Side-chain swaps in a minibinder against a Campylobacter heme oxygenase

The starting design is a helical minibinder of 89 residues that rests mainly its third and fourth helices against the target, a HugZ-family heme oxygenase from Campylobacter iguaniorum (possibly one domain of it). All structures and binding effects here are computed, and only experiments could confirm them.

Target sequence: MKNNELTEFIDGFASLVISSFDGKTTHSSYAPCLRNEECFYICVSKLASHYANLTNYPNQISIIFLEDECKASSVFDRKRASFSCDCEQIFDERDAIFDKFIAKFSSDETPKILKNLSDFCIFKLILKNGRYVKGFGSAYETSGLNIVNHIMKK

Starting binder sequence: SMSDEELLKRIRELIKKSKKAFDAGDKKKLDKYAKELLRLILENAKNSTKLAEAYKVAKVFKSLENSPEDPHVMNYAFVRAVENEVKKL

In silico complex, binder last:
Amino acid sequence: MKNNELTEFIDGFASLVISSFDGKTTHSSYAPCLRNEECFYICVSKLASHYANLTNYPNQISIIFLEDECKASSVFDRKRASFSCDCEQIFDERDAIFDKFIAKFSSDETPKILKNLSDFCIFKLILKNGRYVKGFGSAYETSGLNIVNHIMKK
Amino acid sequence: SMSDEELLKRIRELIKKSKKAFDAGDKKKLDKYAKELLRLILENAKNSTKLAEAYKVAKVFKSLENSPEDPHVMNYAFVRAVENEVKKL
């Protein structure tokens, strides 16, 4: 499978779902996202629970891009891409990355407002191992955004 | 209708109360003051040239009121966003 098919799938998402760790248990959340080449940026309030998790346990993260239920032909066969990740908070380029969020969501005033709030932070997600499922018999393993194996189930 | 000067005075009072509630960890008071601030601006600032940007902020956060995000996060973000606009005045 070509790399651009996976990339086209994930570029259709305005946000991603996050699994993070608080030192004791897991936490599910989501964040608005933006892809820049081989990494993702997410916008996170430092008042939200997942900020502490991303800061304190930056290697205990996974994300998923999951096809909306209303778009899927069956809830048992939703297209999806999931990845284990490392992350880091971006300080020096924060405002420049917010400008990219403003451009991506240009019909929404929210990112412009959030850019001017110091409580809102940018984290960079570094993709590690992943899985892309586009249907029955069509599952692939990834390293970052690169397909490295086709998974078959009898 | 309320003058812009009186409206701005009440907006600044609610920002001060909201920040105090936030610093104290009082989520109920922050929710109360943020909702009061939202209503005050939406009801009184629509036609104000002086408070046009604060009104725009209120409209955006009104549209987000059904967000599944933590209300505490959204309430404080709203208060701070209004504060940023009124500080320019």

The modelled interface is largely hydrophobic. On the binder's third helix, Val60 lies against target Glu109, Thr110 and Ile113, and Phe61 also meets Ile113. Binder Phe22, Val73 and Tyr76 gather around Leu47 in a target loop, with Val73 also reaching Ala48. Binder Ala77 sits on target Phe120, Ala81 on Leu117 and Pro68 on Tyr30, while binder Asn84 hydrogen bonds to the backbone of target Asn116.

Every swap is in the binder, and each design is compared with the parent sequence, the best one so far.

With Phe61Trp and Val73Ile, the first design is expected to be a weaker binder. Both larger side chains keep their target partners, Ile113 for Trp61 and Leu47 and Ala48 for Ile73, and binder Val57 now packs against Ile113 too. The contacts do not explain the decline.

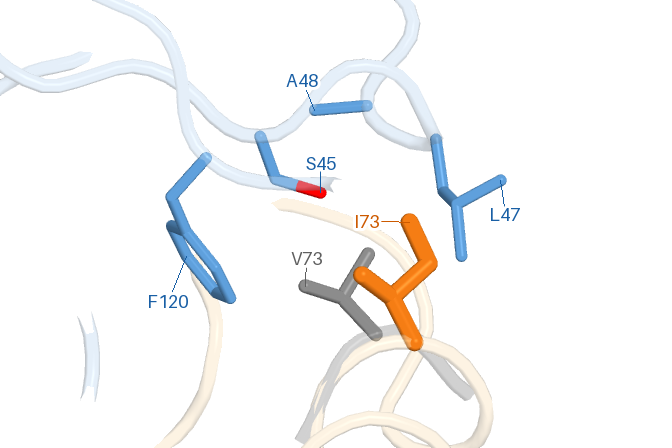
Val73Ile near target Leu47, Ala48 and Phe120, with the old side chain gray, the new one orange and target residues blue. Here and below, any dashes link polar atoms that lie close in one sampled model; the text counts only contacts that most of the models share.

Phe22Met, Phe61Tyr and Leu64Ala together give what is expected to be a much weaker binder. No reliable placement on the target emerges, so new contacts cannot be read. The swaps remove a ring from target Leu47, add a hydroxyl near nonpolar Ile113 and shorten a side chain that grazed Thr110. Any of these could contribute.

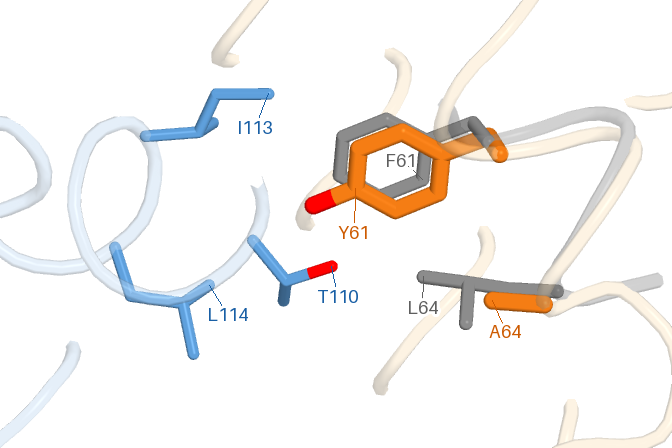
Phe61Tyr and Leu64Ala beside target Thr110, Ile113 and Leu114.

Pairing Phe61Trp with Tyr76Asn is also predicted to weaken binding greatly, and the binder's position is again uncertain. Trp61 still allowed a defined complex in the first design, which casts some suspicion on Asn76, a small polar replacement for the ring covering target Leu47.

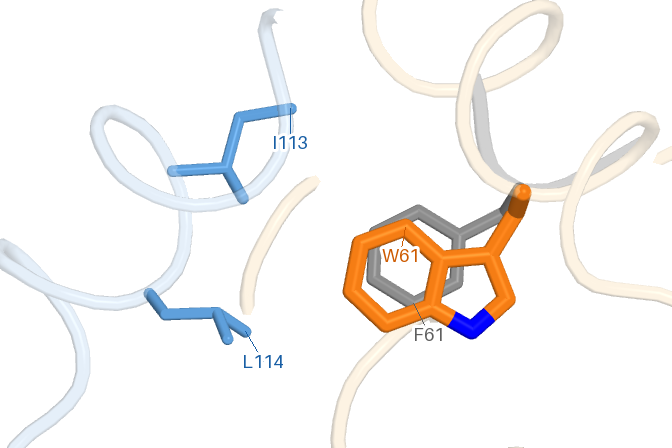
Phe61Trp beside target Ile113 and Leu114.

The design carrying Leu64Ala, Val73Lys and Tyr76Trp is expected to be a far weaker binder. It has no dependable modelled complex. Lysine would bring a charge to the nonpolar patch at target Leu47 and Ala48, and tryptophan would add bulk next door, though neither effect can be separated from trimming Leu64.

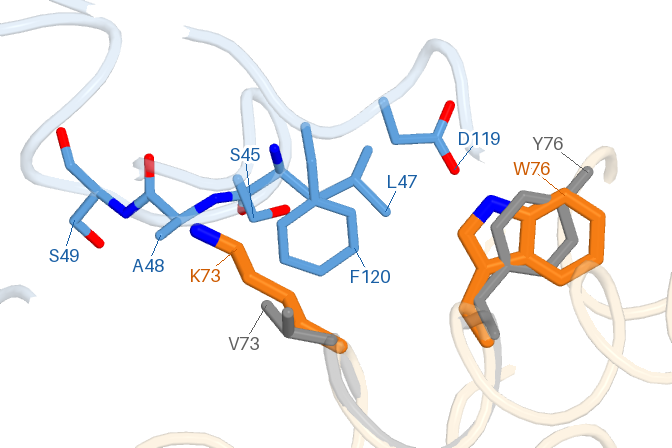
Val73Lys and Tyr76Trp, laid onto the parent's pose, near target Leu47, Ala48 and Asp119.

A weaker binder is expected from Phe22Lys, Val60Ser and Glu65Ala. Lys22 only brushes target Leu47, and Ser60 keeps just a light touch on Glu109, Thr110 and Ile113. Position 65 has no lasting contact either way. Binder Met74 picks up target Phe120, but this probably cannot repay the loss of hydrophobic packing at two sites.

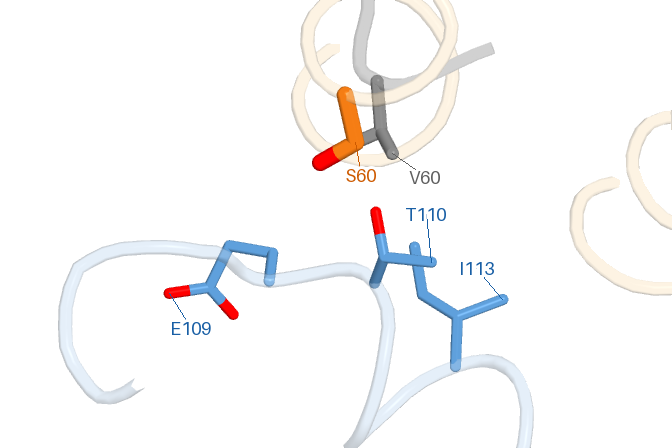
Val60Ser facing target Glu109, Thr110 and Ile113.

Glu69Tyr with Ala77Leu lowers predicted binding as well. Position 69 stays off the target, while Leu77 reaches beyond Phe120 to target Leu47 and Asp119. Binder Val57 gains Ile113, but Phe22 leaves Leu47 and Pro68 leaves Tyr30. A larger side chain in the middle of an interface may win contacts for itself while prying others apart.

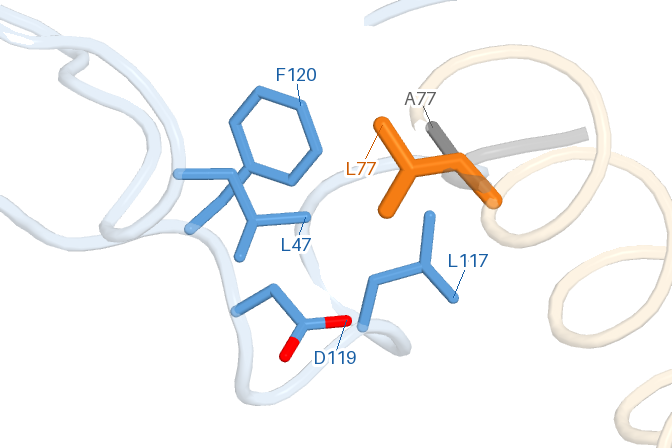
Ala77Leu among target Leu47, Leu117, Asp119 and Phe120.

Swapping in Leu64Gln and Val73Asn is expected to make a much weaker binder, with no trustworthy binding geometry. Both swaps turn hydrocarbon into amide. An amide buried without a hydrogen-bond partner is costly, which may matter where Val73 lay on target Leu47 and Ala48.

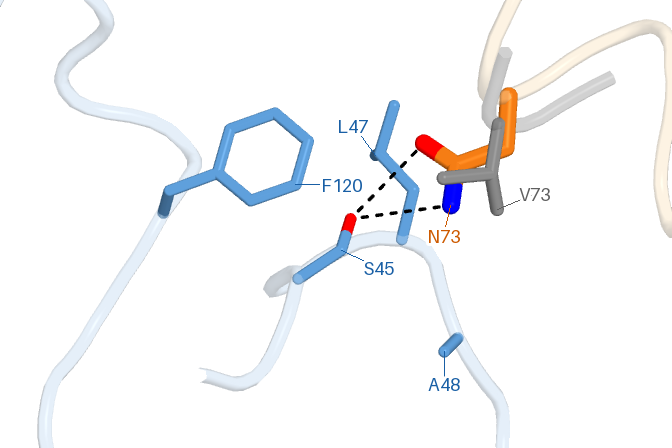
Val73Asn near target Ser45, Leu47, Ala48 and Phe120.

With Leu64Asn and Tyr76Ile, the design is expected to bind about as well as the parent sequence. Asn64 turns a glancing contact with target Thr110 into a hydrogen bond, while Ile76 hardly reaches Leu47. A gain may be cancelling a loss. Position 64 can evidently take a polar group here, but the swaps are not kept.

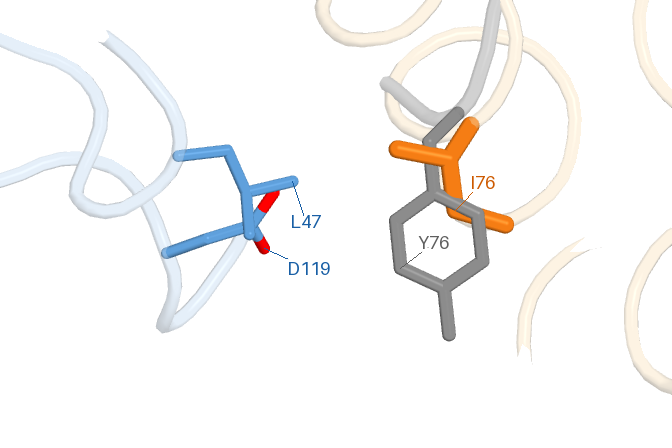
Tyr76Ile beside target Leu47 and Asp119.

Predicted binding falls steeply with Phe22Tyr, Val57Asn and Phe61Tyr, and the model cannot place the binder with confidence. All three add polar groups where nonpolar side chains met or skimmed target Leu47 and Ile113, so the price of shedding water is a plausible cause.

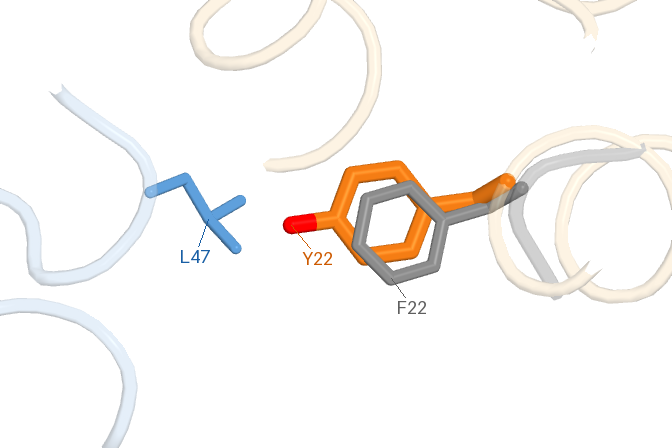
Phe22Tyr, laid onto the parent's pose, beside target Leu47.

Phe22Met plus Glu69Arg is expected to yield a far weaker binder, again without a settled complex. Flexible methionine replaces the ring on target Leu47, and the charge reverses at a loop position that had no stable contact. The old contacts do not account for so large a drop. The starting design remains the parent sequence.

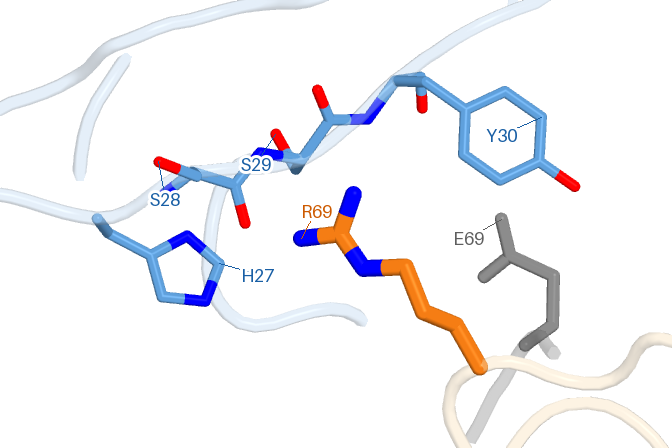
Glu69Arg, laid onto the parent's pose, near target His27, Ser28, Ser29 and Tyr30.

The combination of Phe22Leu, Asp70Glu and Tyr76His is expected to be a much stronger binder. Asp70 had no lasting contact, but glutamate, one carbon longer, hydrogen bonds to both the side chain and the backbone of target Ser49. His76 keeps a ring against Leu47 and adds a hydrogen bond to target Asp119. Binder His72, itself unchanged, now bonds to the Leu47 backbone. Meanwhile Leu22 has no steady hold on Leu47, and Pro68 leaves Tyr30.

The new hydrogen bonds around a hydrophobic patch probably explain the gain, though no single swap can take the credit. All three are carried into the new parent sequence.

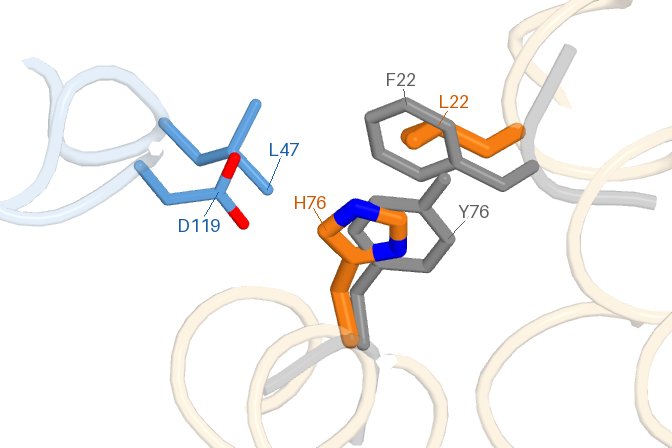
Tyr76His and Phe22Leu with target Leu47 and Asp119.

Adding Asp31Asn and Arg80Ala is expected to make a stronger binder still. Position 31, on the second helix, stays clear of the target. Arg80 only skimmed target Leu117 and Asp119, Ala80 skims Leu117 alone, and binder Leu22 now settles against Leu47. Removing a long, poorly engaged side chain may let the surfaces fit better, although the two swaps are not tested apart. This design becomes the parent sequence.

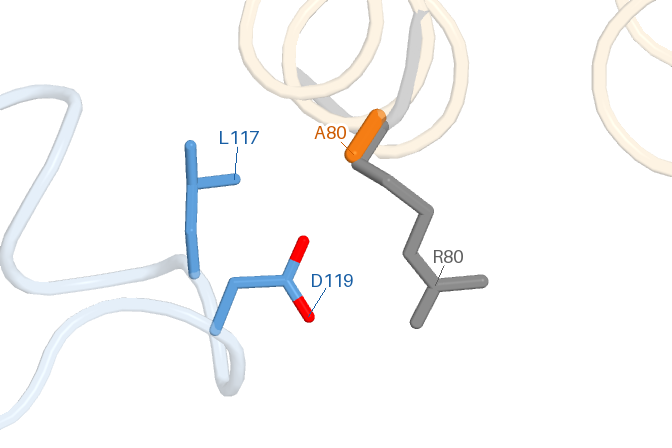
Arg80Ala beside target Leu117 and Asp119.

Leu64Trp, Glu69Phe and His72Met produce a design expected to be a much weaker binder. Trp64 rests on target Thr110, as Leu64 does in the parent sequence, and Phe69 finds no partner. Methionine cannot replace the hydrogen bond from His72 to the target Leu47 backbone, and binder Leu22 slips off Leu47 too. That loosened hold is a likely cause.

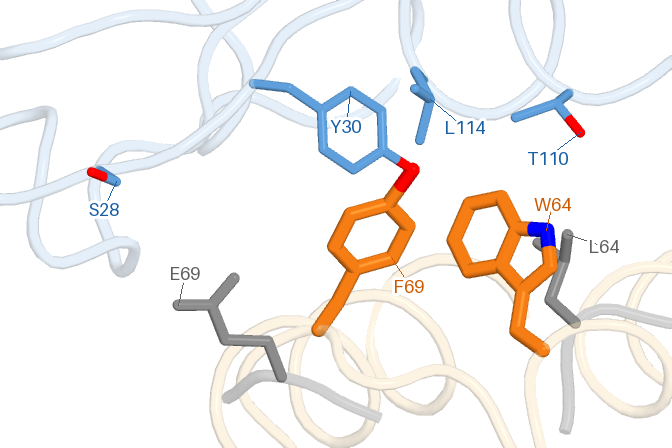
Glu69Phe and Leu64Trp with target Ser28, Tyr30, Thr110 and Leu114.

A far weaker binder is also expected from His76Lys with Ala81Tyr, and no convincing complex forms in the model. Lysine could in principle pair with target Asp119, but it lacks the flat ring that covered Leu47. Tyrosine may be too large where Ala81 lightly touched target Ile113 and Leu117.

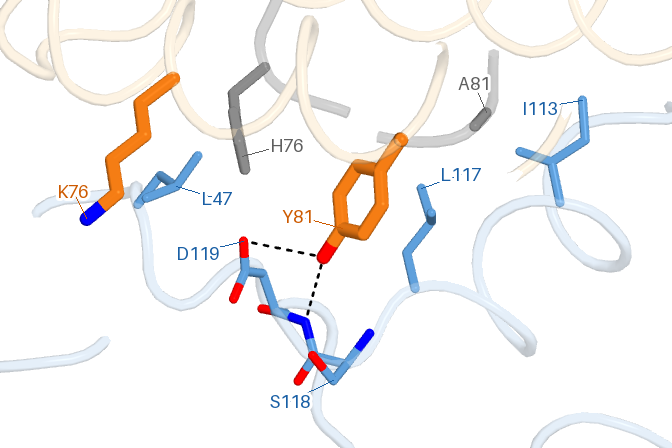
Ala81Tyr and His76Lys near target Leu47, Ile113, Leu117 and Asp119.

Leu22Glu and Glu70Pro are expected to leave a much weaker binder. Charged Glu22 gives up target Leu47, and proline makes neither hydrogen bond to Ser49. Binder His72 loses its backbone bond and Val73 loses Ala48. New packing of binder Lys56, Val60 and Pro68 on target Glu109, Thr110 and Tyr30, respectively, apparently does not compensate.

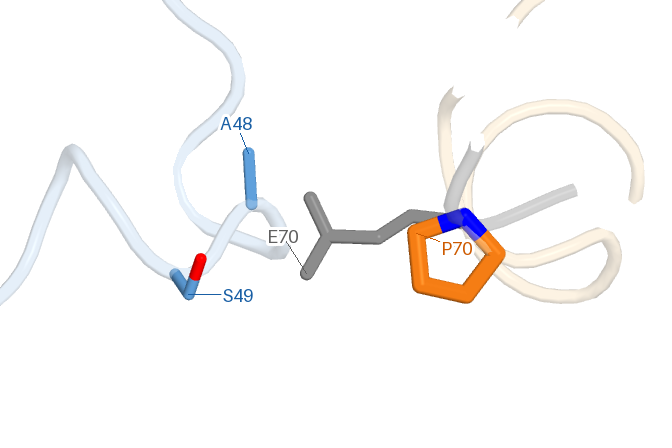
Glu70Pro beside target Ala48 and Ser49.

The best design overall therefore carries Phe22Leu, Asp31Asn, Asp70Glu, Tyr76His and Arg80Ala. It is expected to be a much stronger binder than the starting design, and its interface is modelled with confidence.

Final binder sequence: SMSDEELLKRIRELIKKSKKALDAGDKKKLNKYAKELLRLILENAKNSTKLAEAYKVAKVFKSLENSPEEPHVMNHAFVAAVENEVKKL

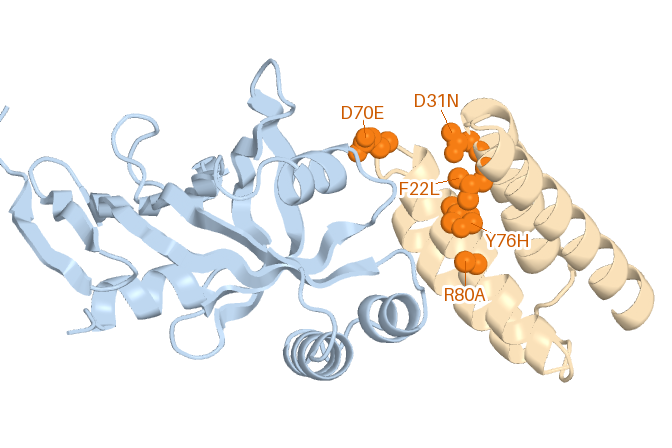
The final complex, with the target pale blue, the binder pale orange and side chains that differ from the start as orange spheres.

For this target, the predictions favor compact hydrophobic packing edged with hydrogen bonds. Target Leu47 is the hub, covered by binder Leu22, Val73 and His76. Around it, the best design uses a long acidic side chain at 70 for target Ser49, histidine at 72 for the Leu47 backbone and histidine at 76 for Asp119. On the target's helix, nonpolar binder Val60 and Phe61 cover Ile113, Leu64 meets Thr110, and Asn84 bonds to the Asn116 backbone. Small side chains appear to suit binder position 77, over target Phe120, and positions 80 and 81, near Leu117.

The predictions disfavor designs with polar or charged groups at binder positions 22, 60 and 73, extra bulk at 61, 77 and 81, or broken hydrogen bonds at 70, 72 and 76. Since every design combines swaps, these preferences are firmer as a pattern than at any one position.